The target was histone H1 from the Bacteroidota/Chlorobiota group, possibly a single domain of it.

Target sequence: MKKSEIELNRYQELLQMVKSFETNFINFYKKGNKSAGVKLRKNMQTIRAYAKSIRFEVQDIRKNKVGIKTKKKNKGQISIFQ

Starting nanobody, numbered sequentially along the chain: QVQLQESGGGLVQAGGSLRLSCAASGRTYLVLIVGWFRQAPGKEREFVAAINLISDSIKYVDSVKGRFTISRDNSKNTVYLEMNSLKPEDTAVYYCGAARRLFIDLSDENEYDYWGQGTQVTVSS

The predicted pose of the binder on its target:
């Protein structure tokens, strides 16, 4: 059992996802396999879904970091941070 | 920081049906894969079914294929396990787990980062 938390690496997962699409690209664009086009469109939906997930994650991190920086800059002007 | 809550368990006669729910709350964008596992008394937790929420890929253990269906409702942040044609050997505590990583062995419980408390399913003869 792996006991330590694995650090998230969204960049490496994106790379692995795109690499997994390669066969569908070859089959559609080089080999003319029409059914591969359906799979490619699904691949594009998959990466869109993952991109959306990453955007939410990044935004959440930024809100905490921006809030901390805003709190520090506005210490003497505003009692509320966030 | 994800909380999972299972529900829908209960007592049912053999041949009956139940639908389990796994509701996620908190930072739900971290939940990329949801898996259902079960544990009968004195046994190890075993894989039942999983869904990749990014790709919609689904995996079942062979013993439940054709009887169990995993599905999702994104508007409710909930994954379901519809169990039909239930057998006494399906009796167990059912747990949902969530993984923050893609490209994992869906059947390996050690790949899941968050777990619910479990819901009891009892199938009587």
């Amino acid at each position: 059992m792996k006991k330590s938390e694995i650090e998230l690496n969204r960049y490496q997962e994106l790379l692995q996802m795109v690499k997994s699409f390669e066969t569908n690209f070859i089959n559609f664009y080089k080999k003319g396999n029409k059914s591969a086009g359906v799979k490619l469109r699904k691949n594009m939906q998959t990466i869109r879904a993952y991109a959306k997930s990453i955007r939410f994650e990044v935004q959440d991190i930024r809100k905490n970091k921006v809030g901390i920086k805003t709190k520090k800059k506005n210490k003497g002007q505003i009692s509320i941070f966030q | 920081q994800v909380q999972l809550q299972e529900s829908g368990g209960g007592l049912v006669q053999a041949g009956g049906s139940l639908r389990l729910s796994c509701a996620a709350s908190g930072r739900t964008y971290l939940v990329l894969i949801v898996g259902w596992f079960r544990q009968a008394p004195g046994k190890e937790r075993e894989f039942v079914a999983a869904i990749n929420l990014i790709s919609d890929s689904i995996k079942y253990v062979d013993s439940v294929k054709g009887r169990f269906t995993i599905s999702r409702d994104n508007s409710k942040n909930t994954v379901y396990l519809e169990m039909n044609s239930l057998k006494p050997e399906d009796t167990a505590v059912y747990y949902c787990g969530a993984a923050r990583r893609l490209f994992i062995d869906l059947s390996d419980e050690n790949e899941y980062d968050y777990w619910g408390q479990g819901t009891q399913v009892t199938v009587s003869s």

All structures and effects below came from computational prediction, and none was confirmed by experiment.

Trial 1 was I54R in CDR2, where the isoleucine had rested against the target's A49 and Y50. The change seemed to hurt predicted binding severely, and the starting design remained the parent. No reliable pose emerged. A charged side chain was probably a poor match for a nonpolar patch formed by a methyl group and an aromatic ring.

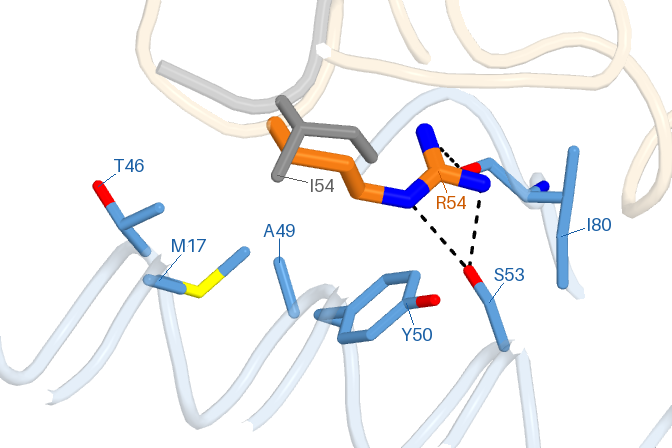
I54R near the target's T46, A49 and Y50, with the old side chain gray, the new one orange and target residues blue. In every panel, a dashed line is a polar contact in that particular model; only those that persist from model to model count as bonds in the text.

Trial 2 was R100L/R101N in CDR3. R100 had touched the target's L8 and made a backbone hydrogen bond to its R10, while R101 lay against its I6. Seemingly, the variant's predicted affinity was lower than the parent's, and the pair was dropped. L100 kept both contacts and added I6, and N101 hydrogen-bonded to the backbone of target E7. These contacts did not explain the decline, and neither edit could be blamed alone.

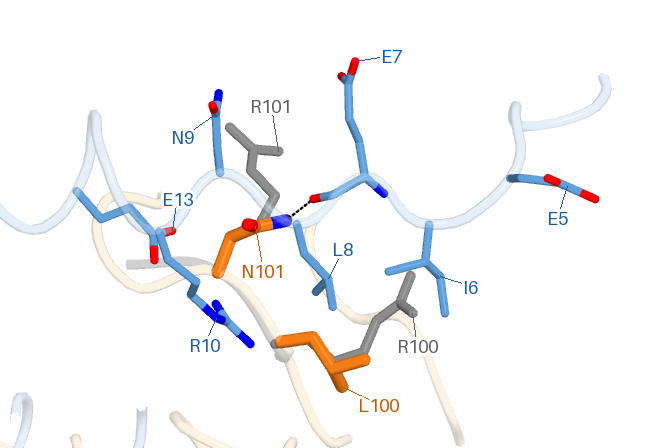
R100L/R101N beside target residues I6, E7, L8 and R10.

Trial 3 was R27K/Y29W in CDR1. R27 had formed a salt bridge with the target's D60. Y29 had lain across target F56, E57 and D60, hydrogen-bonding to D60 and, through its backbone, to S53. In silico, the pair raised affinity, and the variant became the parent. K27 kept the salt bridge and also packed against D60. W29 gave up the D60 hydrogen bond but extended its reach to target I78, while binder L30 met target E57. Closer packing may have helped, though the two edits' shares were unresolved.

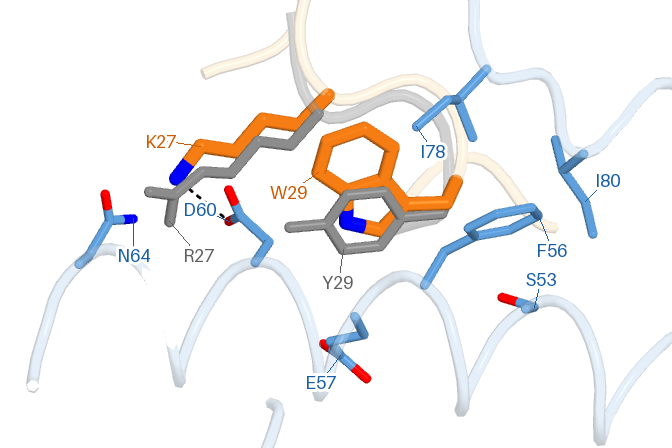
R27K/Y29W with the target's F56, E57, D60 and I78.

Trial 4 was L102K/F103Y in CDR3. L102 had contacted the target's Y50 and made a backbone hydrogen bond to its E13, and F103 had sat on target E13, Q16 and M17. The pair probably impaired binding greatly, by the prediction, and was discarded. The complex could not be modelled with confidence. Both edits put polar groups on hydrophobic side chains, which may have been costly to bury, but either could have been responsible.

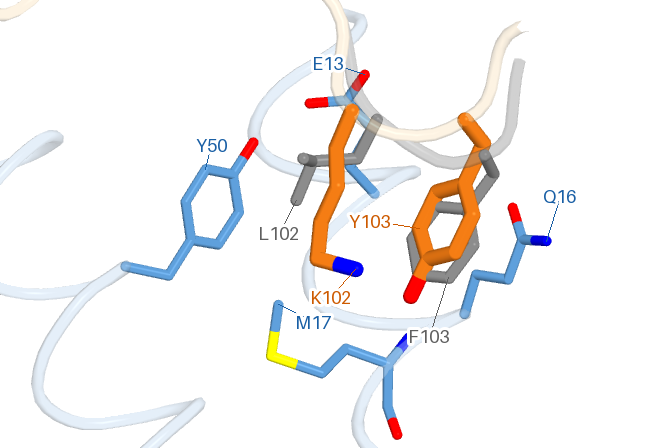
L102K/F103Y near the target's E13, Q16, M17 and Y50.

Trial 5 was D56N in CDR2, where the aspartate had formed a salt bridge with the target's K42. The change seemed to do nothing to predicted binding, so the parent stayed. N56 made no stable contact with the target. The salt bridge was apparently worth little, as is common for charge pairs that water can reach.

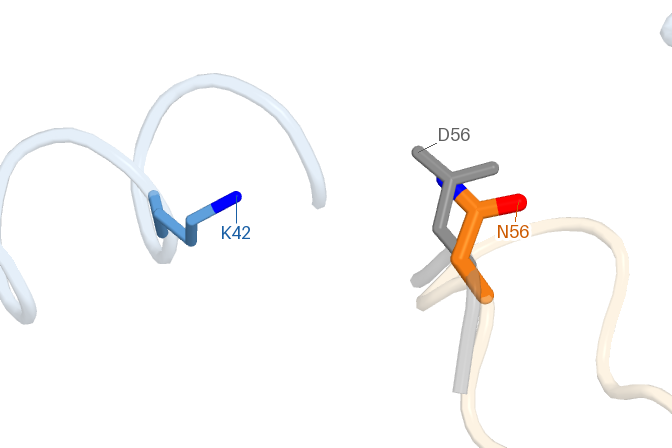
D56N and the target's K42.

Trial 6 was W29Y/E111Y. W29 had covered the target's F56, E57, D60 and I78, whereas E111 in CDR3 had no lasting partner. The variant's computed affinity was seemingly about the same as the parent's, and it was not kept. Y29 regained the D60 hydrogen bond and lost I78. Y111 touched target K3, and binder D108 and N110 bonded to target K3 and S4, respectively. Either aromatic residue might have served at position 29, or the new CDR3 contacts might have masked a loss.

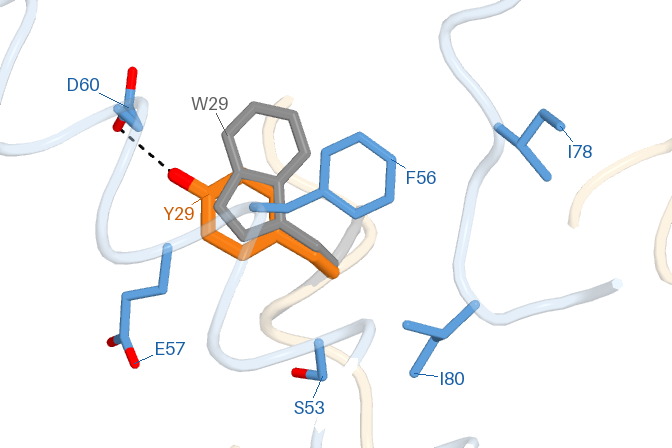
The W29Y edit against the target's F56, E57, D60 and I78.

Trial 7 was D56R, reversing the charge of the residue paired with the target's K42. In silico, affinity was essentially unaltered, and the parent was retained. R56 only grazed target Q45, and binder N74 lost a hydrogen bond to the backbone of target F81. With negative, neutral and positive residues performing alike, position 56 appeared to contribute little.

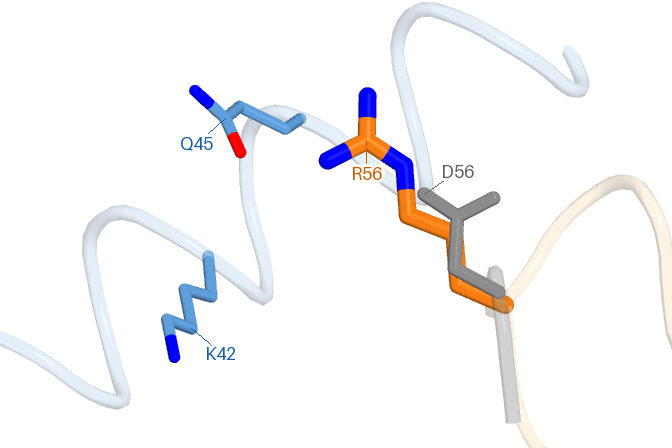
D56R beside the target's K42 and Q45.

Trial 8 was K27V, replacing the lysine that packed against the target's D60 and formed a salt bridge with it. The edit probably impaired modelled binding, and K27 stayed. V27 scarcely reached D60, and binder framework residues N74 and N77 lost their packing against target Q82 and F81, respectively. Valine likely lacked both the length and the charge to engage the aspartate.

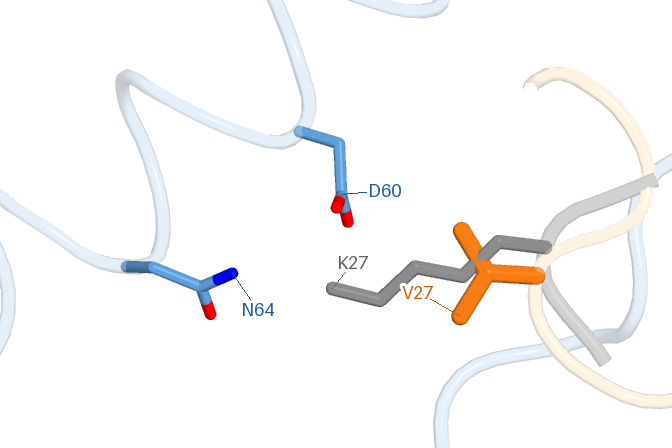
K27V near the target's D60 and N64.

Trial 9 was K27N, a polar replacement for the same partner of target D60. The change seemed to hurt predicted binding and was dropped. N27 hardly touched D60, and a new hydrogen bond from binder T28 to target S79 did not make up the difference. Polarity alone was apparently insufficient, since only long, positive arginine and lysine had made the salt bridge.

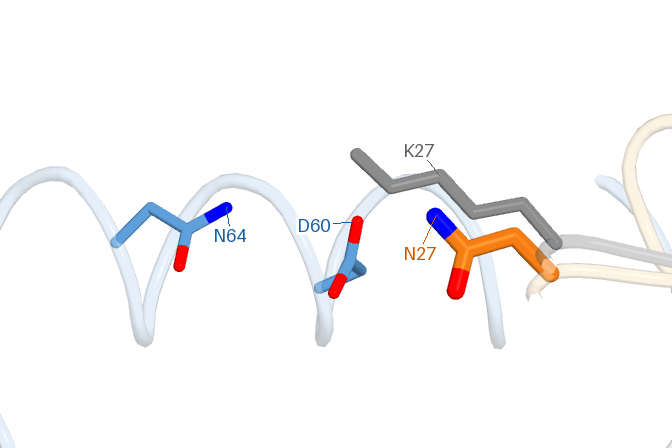
K27N with the target's D60 and N64.

Trial 10 was L53F in CDR2. The leucine had nestled against I80 and F81 in the target's C-terminal loop. Seemingly, predicted affinity fell below the parent's, so L53 was retained. F53 touched F81 but not I80, and binder V79 lost its own contact with F81. The larger, rigid ring may have disturbed a hydrophobic cluster that leucine fitted well.

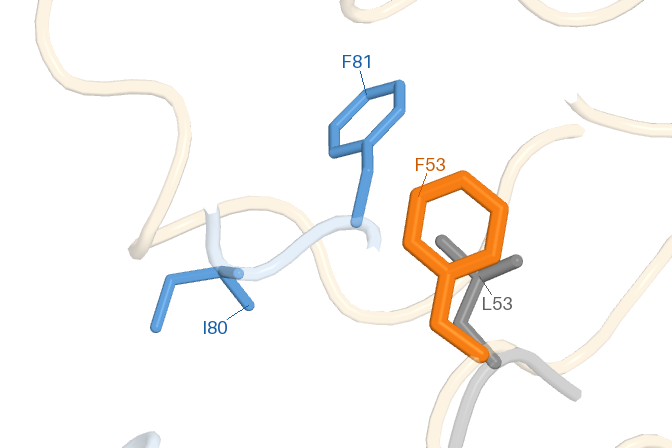
L53F against the target's I80 and F81.

Trial 11 was S55N in CDR2, where the serine had only brushed the target's K42 and T46. In silico, the edit left affinity about where it was, and it was not carried forward. N55 packed against T46, but this small added contact, probably at the rim of the interface, brought no clear benefit.

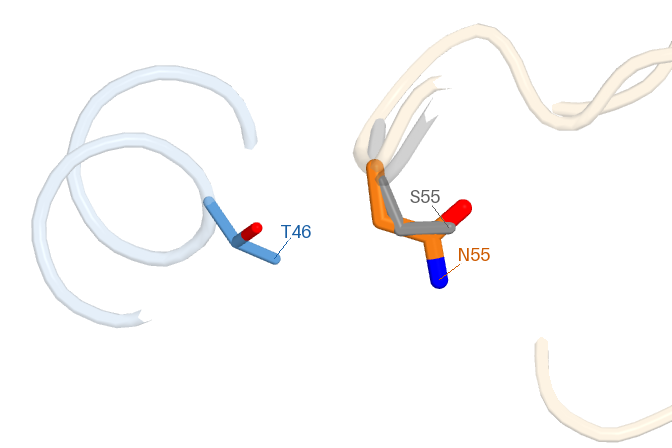
S55N beside the target's T46.

Trial 12 was W29V. The tryptophan had spanned the target's F56, E57, D60 and I78, with a backbone hydrogen bond to its S53. The edit probably weakened binding as modelled, and W29 stayed. The nanobody shifted its pose, V29 made only a glancing contact with target I80, and binder K27 lost its salt bridge to D60. A broad ring, whether tyrosine or tryptophan, appeared to hold CDR1 against the target helix in a way valine could not.

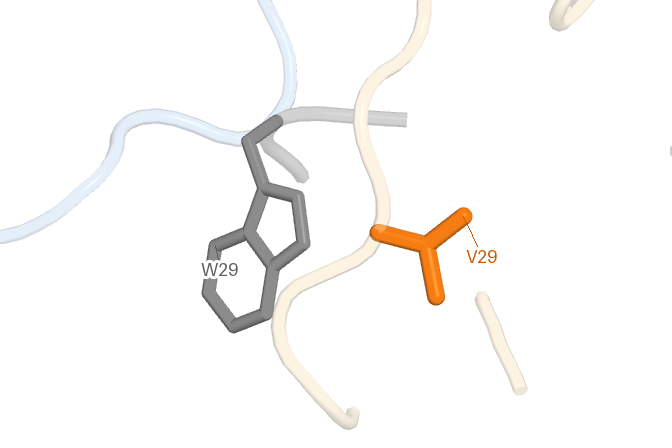
W29V, with the old binder laid onto the new pose and no target residue close enough to be drawn.

Trial 13 was R100T in CDR3. In the parent, this arginine's only steady contact had been a backbone hydrogen bond to the target's R10. The change seemed to help predicted binding, and the variant became the parent. T100 kept that bond, while binder R101 gained packing against target N9 and binder L102 against target E13. A small, neutral residue may have let the loop settle closer. Charge removal alone was a doubtful explanation, because R100L had also removed it in trial 2, although alongside R101N.

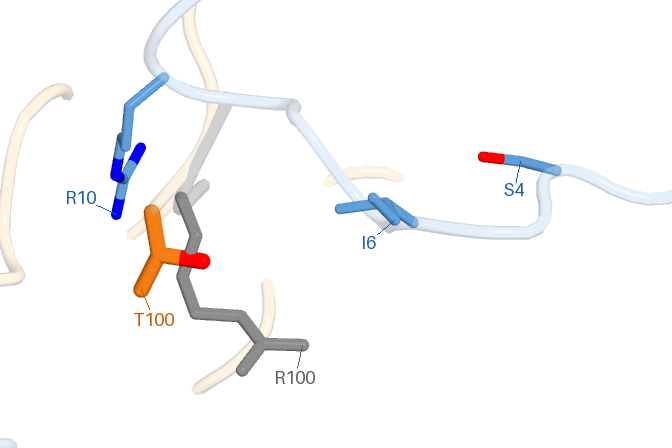
R100T near the target's S4, I6 and R10.

Trial 14 was L102S. The leucine had packed against the target's E13 and Y50, and its backbone had hydrogen-bonded to E13. The variant's predicted affinity was seemingly far lower than the parent's, and it was discarded. S102 kept the hydrogen bond but none of the packing. Binder R101 lost a salt bridge to E13, and binder T28 and N74 lost hydrogen bonds to the target's C-terminal loop. Leucine's hydrophobic bulk was likely essential, a reading also consistent with the L102K/F103Y result.

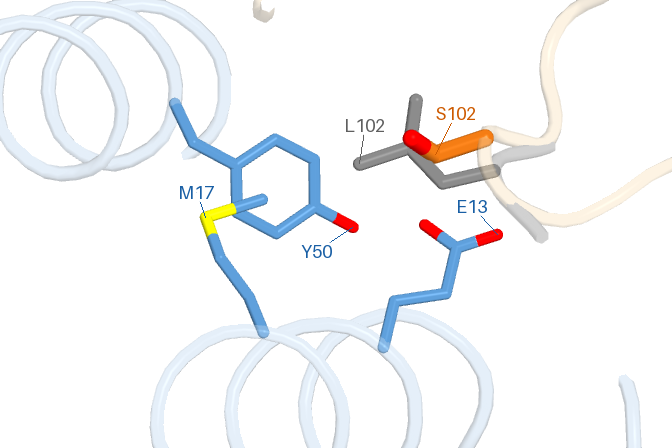
L102S with the target's E13, M17 and Y50.

Trial 15 was I54M. In this parent, the isoleucine had contacted the target's T46, A49 and Y50. In silico, the edit raised affinity, and it was carried forward. M54 still packed against A49 and Y50 and made a backbone hydrogen bond to T46, although binder W29 lost its bond to target S53. Flexible, unbranched methionine may have fitted the patch better than isoleucine while avoiding the charge that arginine had brought.

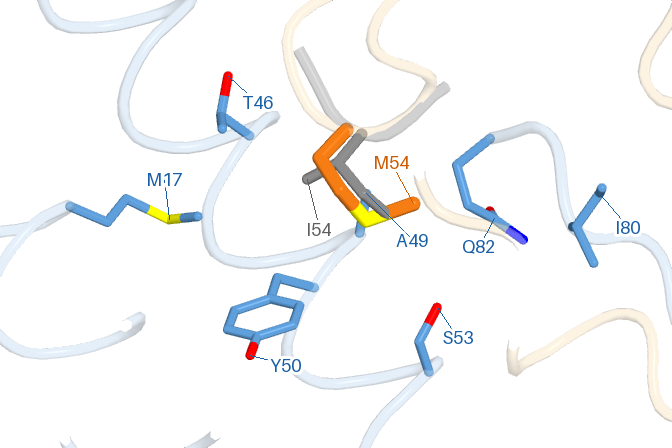
I54M against the target's T46, A49 and Y50.

Trial 16 was L32S in CDR1, where the leucine had leaned on the target's Y50. The edit probably impaired predicted binding, and the parent stayed. S32 had no stable target contact. Binder W29 recovered its bond to target S53, but binder T100 lost its bond to target R10, and binder L102 its packing on target E13. L32 may therefore have both covered Y50 and supported CDR3.

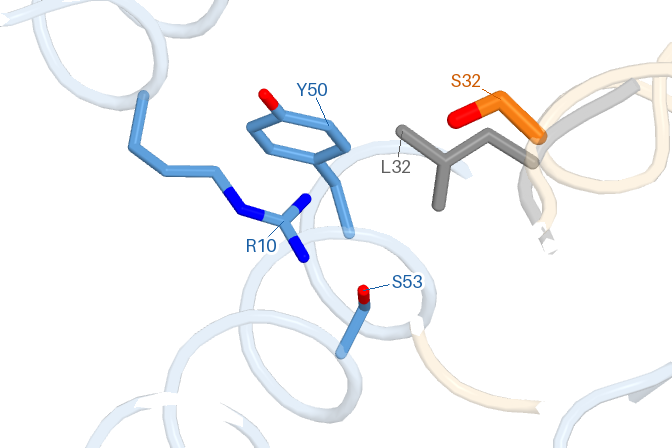
L32S near the target's R10, Y50 and S53.

Trial 17 was L53I/S55V in CDR2. L53 had packed against the target's I80 and F81, and S55 had lightly touched its K42 and T46. The pair seemed to hurt predicted binding badly and was dropped. I53 still met I80 and F81, and V55 grazed T46, so the contacts did not account for the drop. Two new beta-branched residues may have strained the loop, but neither was tried alone.

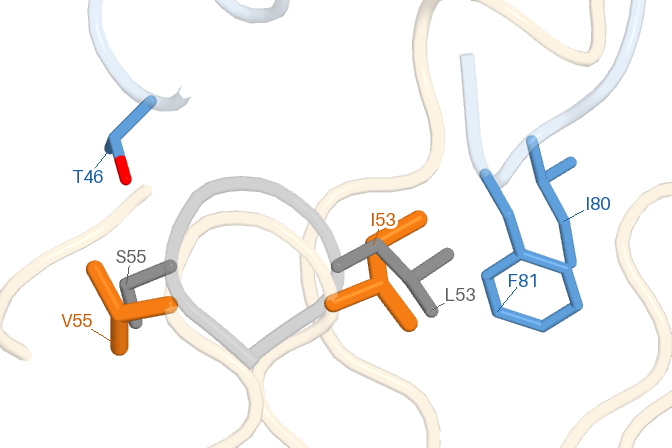
L53I/S55V with the target's T46, I80 and F81.

The best design overall came from trial 15 and carried R27K/Y29W/I54M/R100T. It was predicted to bind far better than the starting nanobody, with a confidently modelled interface.

Final sequence: QVQLQESGGGLVQAGGSLRLSCAASGKTWLVLIVGWFRQAPGKEREFVAAINLMSDSIKYVDSVKGRFTISRDNSKNTVYLEMNSLKPEDTAVYYCGAATRLFIDLSDENEYDYWGQGTQVTVSS

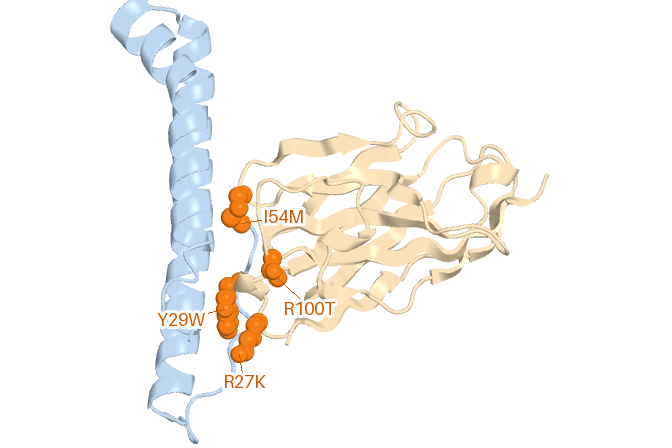
The whole final complex, with the target pale blue, the binder pale orange and the side chains that differ from the start as orange spheres.

For this target, the predictions favored nonpolar side chains around its Y50: leucine at binder positions 32 and 102, and methionine at 54. In CDR1 they favored a large aromatic residue at 29, lying on target F56, E57 and D60, and a long, positive one at 27 to pair with D60. In CDR3, threonine was preferred to arginine at 100, beside an R101 and F103 that engaged target E13 but were never edited singly. The target's I80 and F81 were best served by leucine at binder position 53, with untested framework residues R72, N74, N77 and V79 also gripping that loop.

The predictions argued against arginine at binder position 54, serine at 32 or 102, short neutral residues at 27, valine at 29 and phenylalanine at 53. They also disfavored the pairs R100L/R101N, L102K/F103Y and L53I/S55V. Changing the charge at 56 or adding a small contact at 55 offered no predicted gain.